Researcher: A phenylalanine stands out from one of the target's helices, with two methionines just along from it. The target is a DUF2019 domain-containing protein from Eubacteriales, and the binder is a 69-residue minibinder.

Target sequence: MDGIQQIIQDFIEASIKQEEATLAGKHKVMNKRYSEIKDLTAKLRELGDNSLEVLIPLLSHENSYVRYNASFAIIPINPEKAKEVIKEISQQKSSIGFTAMMVLRELENGNLKLMHKFDIFG

Starting binder: MEFSEEDEELIEEALEFFRDENKSREERRRILRNAFGILAADIGIPPGRLEVMDRVVEVVIEELEELDE

Predicted starting complex, target first:
């Protein structure tokens, strides 16, 4: 299995485990999965700016945490598509739906310039 | 006035989100704090903003309890 395909599989798995931990109230596990997702995104960025495009098919994944994490990760390369997906998630009456609503408001309220310069890895 | 217009709109949307949900006080607080935690980590919110968000959480919780009565 090539390294990019392994990163995509790990990204999906971490997002699903993030959901499970969030629903179970397991904050330590939530934080670990969240850090793992950021590490995987950083690995893709190290391969080149175009490599974040491999996450675009995940914007149609059945799991909303997968869609959220993928949409946020691609903001540097396609902010309009990212916001579209985040808005769709925000319409759900769920924990991730509320999170998406909060994130969307910050992106629309003038943090776009900060996101333009924001390094997802840090 | 202690809250900006944006923060007051956020309070109203959170009230609408929880209004027709049967969720405990603790679950409501957890959902709100998880959202703010992700927001802080993903967007990089200024430190003072997080303190305002904690106040937003408590205002929302208190107003929901008033509506439930």
């Amino acid at each position: 299995m090539d390294g990019i395909q392994q990163i995509i599989q790990d990204f999906i798995e971490a997002s699903i485990k993030q959901e499970e931990a969030t629903l179970a109230g397991k904050h330590k596990v939530m934080n670990k999965r969240y850090s793992e997702i950021k590490d995987l995104t950083a690995k893709l960025r190290e391969l080149g700016d175009n490599s974040l495009e491999v996450l675009i098919p995940l914007l149609s994944h059945e799991n909303s945490y997968v869609r959220y994490n993928a949409s946020f990760a691609i903001i540097p390369i396609n902010p309009e598509k990212a916001k579209e997906v985040i808005k769709e998630i925000s319409q759900q009456k769920s924990s991730i739906g509320f999170t998406a609503m909060m994130v969307l408001r910050e992106l629309e309220n003038g943090n776009l310039k900060l996101m333009h310069k924001f390094d997802i890895f840090g | 006035m202690e809250f900006s217009e944006e923060d007051e709109e956020l309070i109203e949307e959170a009230l609408e989100f929880f209004r027709d949900e049967n969720k405990s006080r603790e679950e409501r607080r957890r959902i709100l704090r998880n959202a703010f935690g992700i927001l802080a980590a993903d967007i990089g919110i200024p430190p003072g903003r997080l303190e305002v968000m904690d106040r937003v959480v408590e205002v929302v919780i208190e107003e929901l309890e008033e509506l439930d009565e």

Modeller: That is the target's F98, beside M101 and M102. The binder's first two helices cover this greasy patch, and its acidic side chains pair with the target's R105 and K38. Every structure and binding effect here is computed, not measured.

Researcher: Do the binder changes E6S and E9D reduce its affinity for the target?

Modeller: No, predicted affinity seems steady, so the start remains the working design. On the first helix, position 6 trades a glancing touch on the target's N109 for a backbone hydrogen bond to R105. The shorter D9 loses its salt bridge to that arginine, so the effects may cancel.

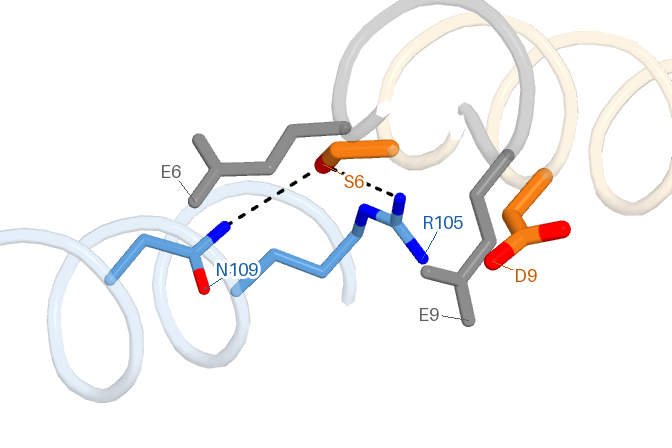
E6S and E9D near the target's R105 and N109, with old side chains gray, new ones orange and target residues blue. Dashes in these pictures mark polar contacts in a single prediction; the description keeps to bonds found in a majority of the models.

Researcher: How would I38N with A41M change engagement?

Modeller: Modelled engagement is about unchanged, and neither change stays. On the second helix, asparagine gives up packing on the target's Y68 for hydrogen bonds to T22 and Y65, while methionine reaches beyond Y34 to M30 and N31. But the pose shifts, and the binder's D42 loses its salt bridge.

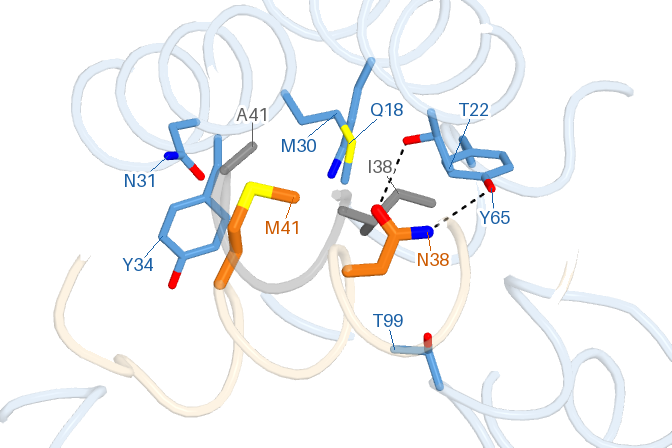
I38N and A41M among the target's T22, M30, N31, Y34 and Y65.

Researcher: Predict the outcome of E9V, F36Y and A41D on complex formation.

Modeller: Complex formation is predicted to be disfavoured, so we discard them. No reliable pose emerges, leaving only inference: valine cannot pair with the target's R105, tyrosine brings a hydroxyl toward greasy M102, and aspartate puts a charge beside Y34.

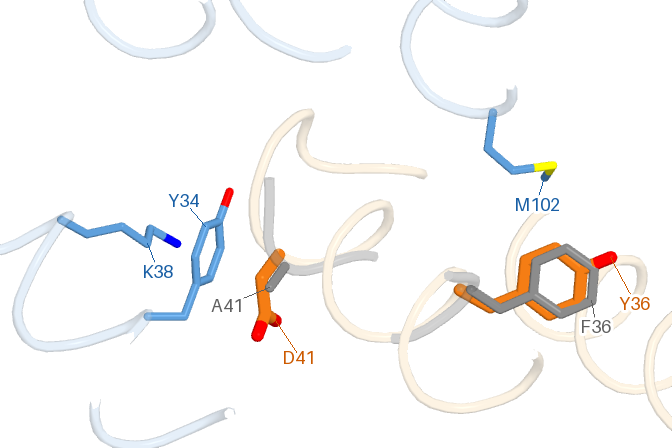
A41D and F36Y with the target's Y34, K38 and M102.

Researcher: What happens to binding when the binder carries L32H and L39W?

Modeller: Predicted binding deteriorates, and the start stands. These leucines rest against the target's F98 and its M102, V103 and E106, respectively. The variant has no dependable pose; histidine may be too polar, or tryptophan too large.

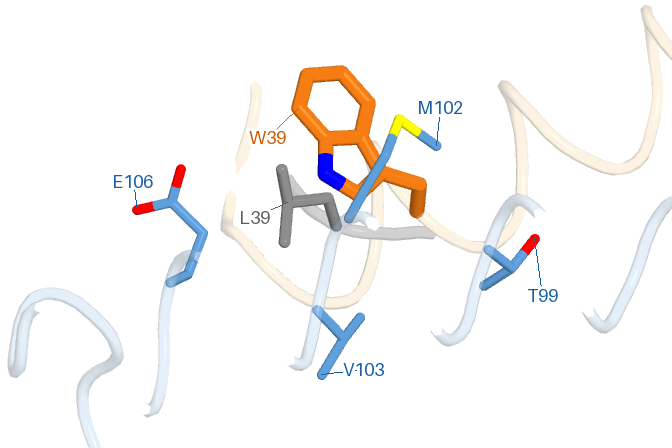
L39W beside the target's M102, V103 and E106.

Researcher: Would you keep or drop E13D with L39F?

Modeller: Keep it; predicted binding improves greatly, making this the working design. D13 retains the contact with the target's M101 and the bridge to R105. F39 meets the same M102, V103 and E106 as leucine did. Its ring may fill that space better, but the contacts hardly explain so large a gain, and either change could contribute.

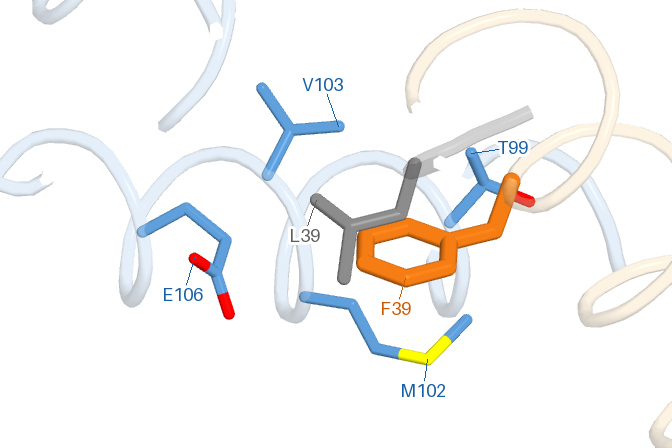
L39F against the target's M102, V103 and E106.

Researcher: Do D13I and F17H reduce affinity?

Modeller: Yes, computed affinity seems to decrease, so both go. Isoleucine packs on the target's F98, M101 and R105 but forfeits the salt bridge. Histidine stays against the target's K93 and adds a hydrogen bond to Q92's backbone, which may not repay the lost charge pair or its own greater polarity.

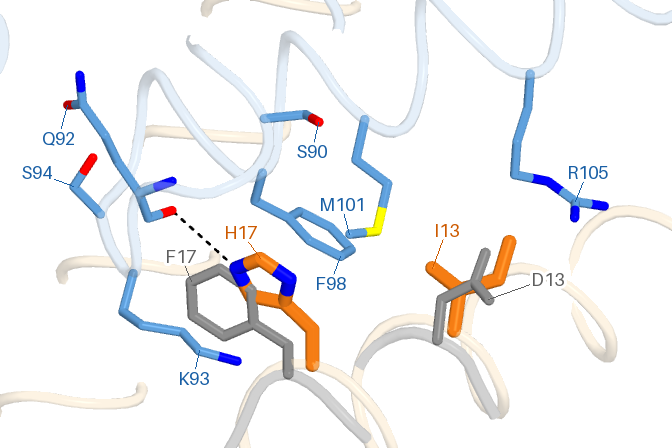
F17H and D13I near the target's Q92, K93, F98, M101 and R105.

Researcher: How would A35G and I38L change engagement?

Modeller: They strengthen predicted engagement and join the working design. Glycine gives up alanine's packing on the target's S95 and F98 but keeps the backbone hydrogen bond to T99. Leucine exchanges the target's I96 for Q18, still touching Y65 and T99. Perhaps removing a methyl lets the helices sit closer, though the step doesn't separate the two changes.

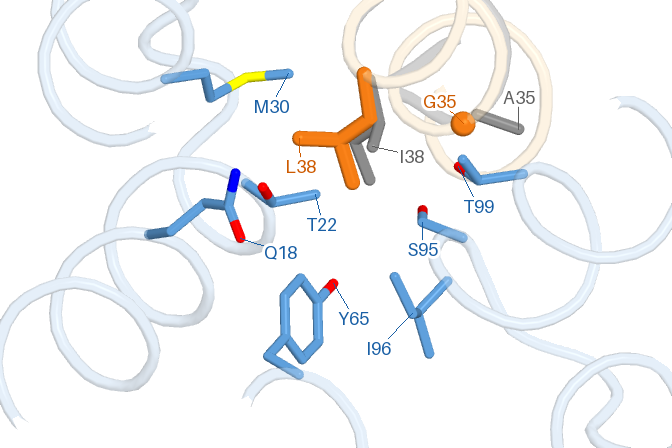
I38L and A35G with the target's Q18, Y65, S95, I96 and T99.

Researcher: What do you predict for complex formation with E6Y, E9L and A41Q?

Modeller: It is predicted to be essentially unaffected, so none carries forward. Tyrosine moves from the target's N109 to hydrogen-bond with E106, and glutamine turns packing on N31 into a hydrogen bond. Possibly offsetting that, leucine abandons the bridge to the target's R105, and the pose shifts.

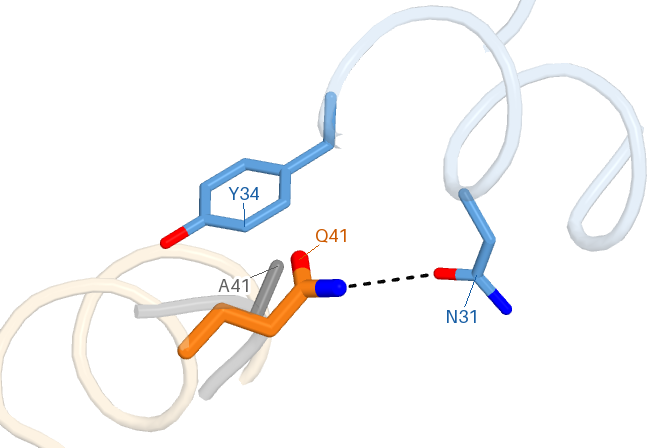
A41Q beside the target's N31 and Y34.

Researcher: What happens with E9Q and A14R?

Modeller: Binding probably deteriorates sharply in the prediction, which offers no trustworthy pose, and we leave them behind. The binder's A14 only grazes the target's F98 and M101, so arginine would bring bulk and charge to a greasy spot. That seems the likelier cause, since the previous step tolerated losing E9's bridge.

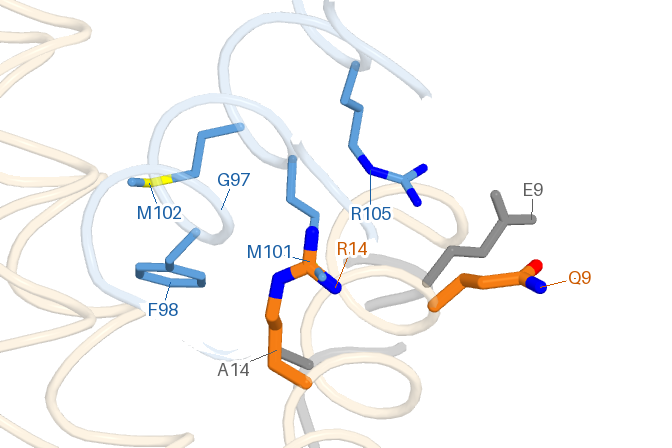
A14R and E9Q near the target's F98, M101 and R105.

Researcher: Keep or drop E6Y with F36W?

Modeller: Drop it; predicted binding suffers badly. Y6 again hydrogen-bonds to the target's E106. But where the binder's F36 sat against the target's M102, tryptophan only brushes M102 and F98. E6Y was tolerated earlier, so I suspect the larger ring fits poorly.

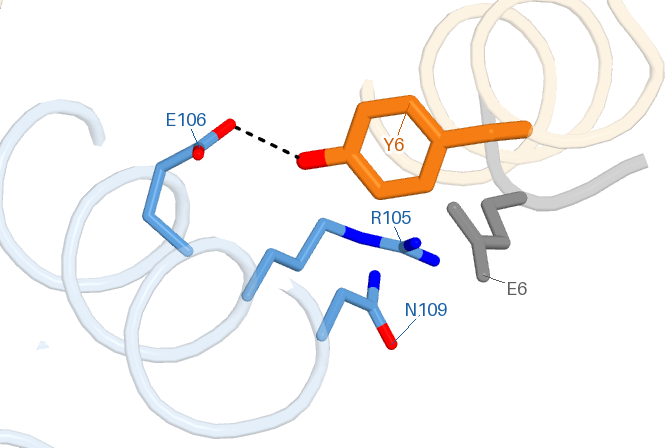
E6Y beside the target's R105, E106 and N109.

Researcher: Do G35K and I45W reduce affinity?

Modeller: Yes, modelled affinity seems to fall steeply, and neither stays. Lysine hydrogen-bonds to the target's S95 and T99 and lies against F98, but the pose shifts, suggesting it wedges the helices apart. In the binder's loop, position 45 also loses its packing on the target's L112.

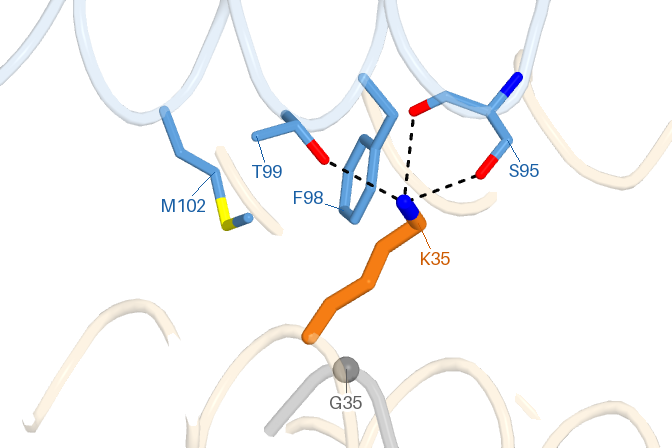
G35K among the target's S95, F98, T99 and M102.

Researcher: How would L10K and F17L change engagement?

Modeller: They weaken predicted engagement, so the working design stands. The binder's L10 lay on the target's M101 and R105, and F17 on Q91 to K93 and M101. The binder now adopts a different pose, where neither position holds steady contact. Lysine may be unwelcome beside a methionine and a positive arginine.

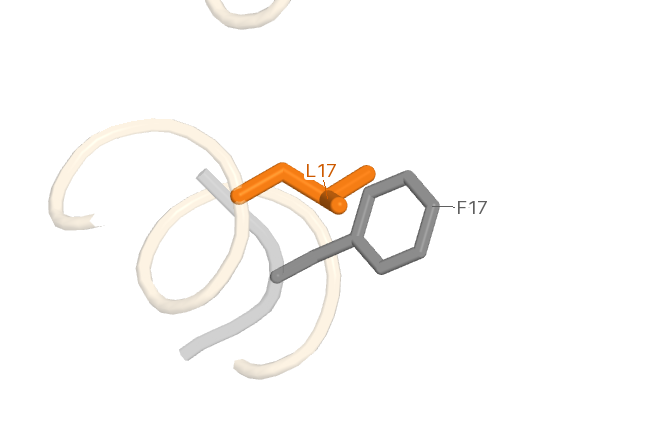
F17L, with no target residue close enough to be drawn.

Researcher: Predict the outcome of L38A and A41V.

Modeller: Complex formation is predicted to be strongly disfavoured, so both are discarded. Alanine touches the target's Y34 and T99 but loses Q18 and Y65; valine keeps Y34 but loses N31. The pose shifts, plausibly because shrinking the leucine leaves a hollow.

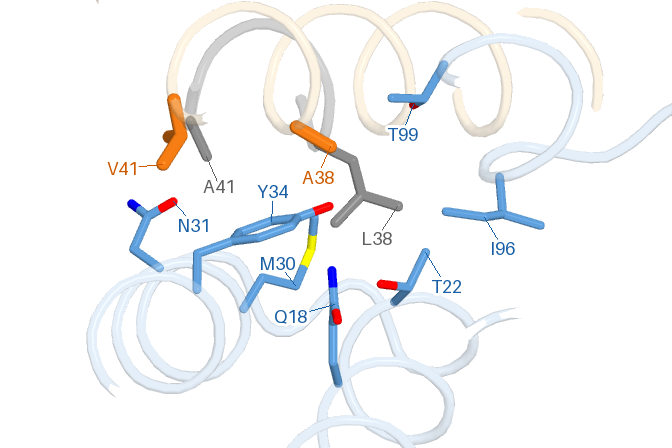
L38A and A41V with the target's Q18, N31, Y34 and T99.

Researcher: What happens when the binder carries F17L and V57I?

Modeller: Predicted binding improves, giving a new working design. L17 keeps phenylalanine's contacts, including the backbone hydrogen bond to the target's K93. On the third helix, I57 only skims the target's F98, where valine packed. The contacts don't explain the gain, but leucine's fit here points to L10K as the earlier problem.

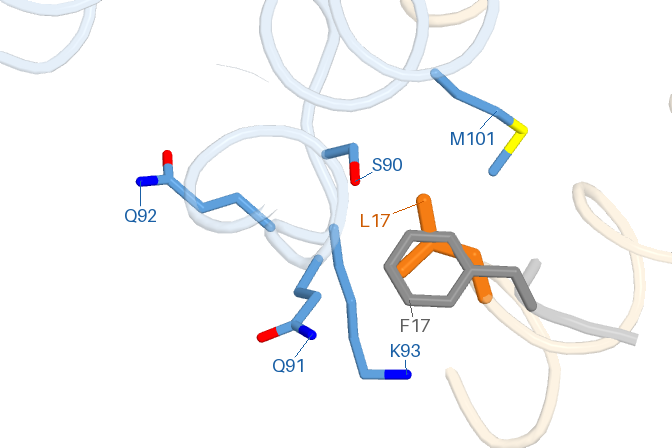
F17L against the target's Q91, Q92, K93 and M101.

Researcher: Would you keep or drop E6Y, A41Q and I43M together?

Modeller: Keep them in the working design; computed binding improves. Y6 adds packing on the target's R105 and a hydrogen bond to E106, and Q41 hydrogen-bonds to N31. Flexible M43 reaches beyond the target's L114 to F72 and E106, with a backbone hydrogen bond to K117. These additions may outweigh the bridge that the binder's E9 loses, though no change earns sole credit.

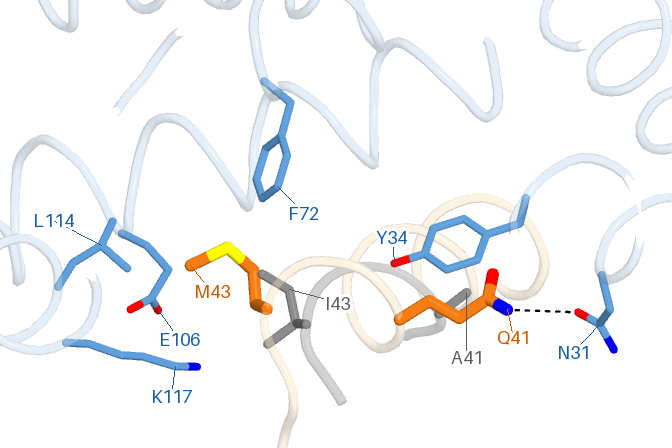
I43M and A41Q with the target's N31, Y34, F72, E106, L114 and K117.

Researcher: Do E9K, N34A and E51K reduce affinity?

Modeller: No, predicted affinity seems steady, and they aren't adopted. Position 9 only grazes the target's R105 before and after, and position 51 has no steady contact. Alanine loses the hydrogen bond to the backbone of the target's T22, and the binder's D13 loses its bridge. The contacts don't show why that costs so little.

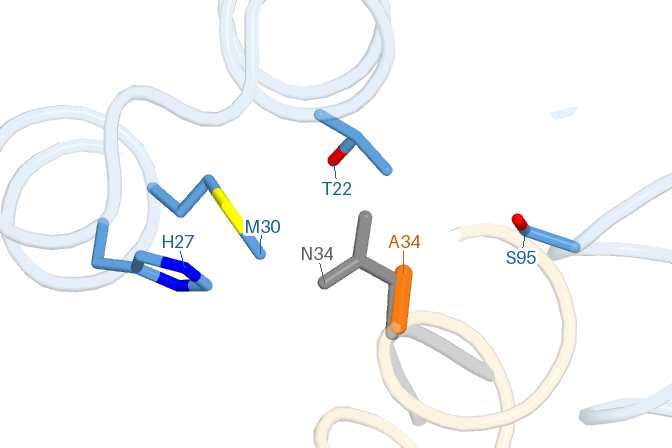
N34A near the target's T22, M30 and S95.

Researcher: How would A14M and L32K change engagement?

Modeller: They greatly weaken predicted engagement, so both go. No credible pose emerges. Both positions border the target's F98, where methionine may crowd the space alanine occupied and lysine replaces greasy packing with a charge.

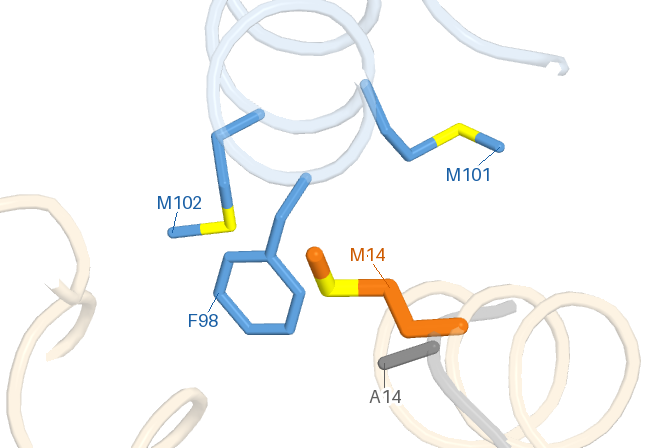
A14M beside the target's F98, M101 and M102.

Researcher: And complex formation with A14L and G35Y?

Modeller: It is predicted to be heavily disfavoured, and neither is kept. Leucine now packs on the target's F98, and tyrosine on S94, S95 and F98. Yet the bond from position 35 to the target's T99 disappears, the pose shifts, and the binder's L17 loses its hydrogen bond. Added bulk probably displaces the helices.

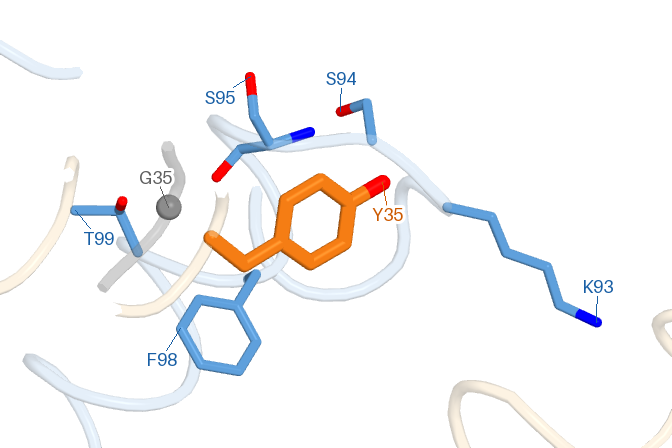
G35Y among the target's S94, S95, F98 and T99.

Researcher: Which design comes out best, and what does this target want?

Modeller: The one carrying E6Y, E13D, F17L, A35G, I38L, L39F, A41Q, I43M and V57I. It is predicted to bind far better than the start, with a confidently modelled interface.

Final binder: MEFSEYDEELIEDALELFRDENKSREERRRILRNGFGLFAQDMGIPPGRLEVMDRVIEVVIEELEELDE

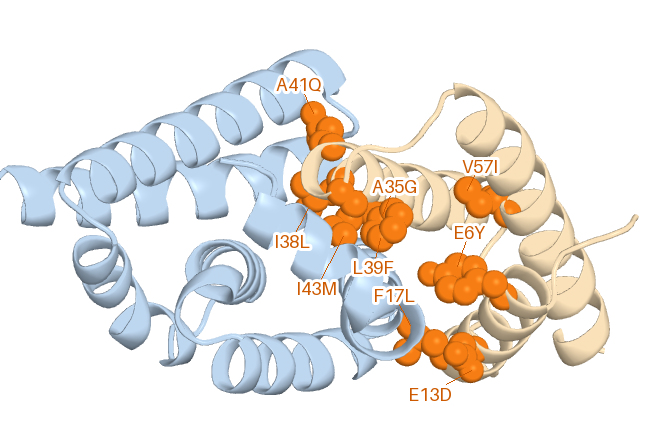
The whole final complex, target pale blue and binder pale orange, with side chains that differ from the start as orange spheres.

Modeller: Changes came in groups, so these preferences are inferred. The predictions favor hydrophobic binder residues around the target's F98, M101 and M102: leucine at 10, 17 and 32, and phenylalanine at 36 and 39. The binder's L38 and M43 extend that packing toward the target's Y68 and F72, while its A14 and G35 stay tiny.

Around this core, they favor polar partners: the binder's D13 for the target's R105, Y6 for E106, Q41 for N31, and D42 for Y34, Y68 and K38. Binder positions 9 and 34 appear more forgiving. They argue against bulk at binder positions 14 and 35, tryptophan at 36 or 39, alanine at 38, and lysine at 10 or 32.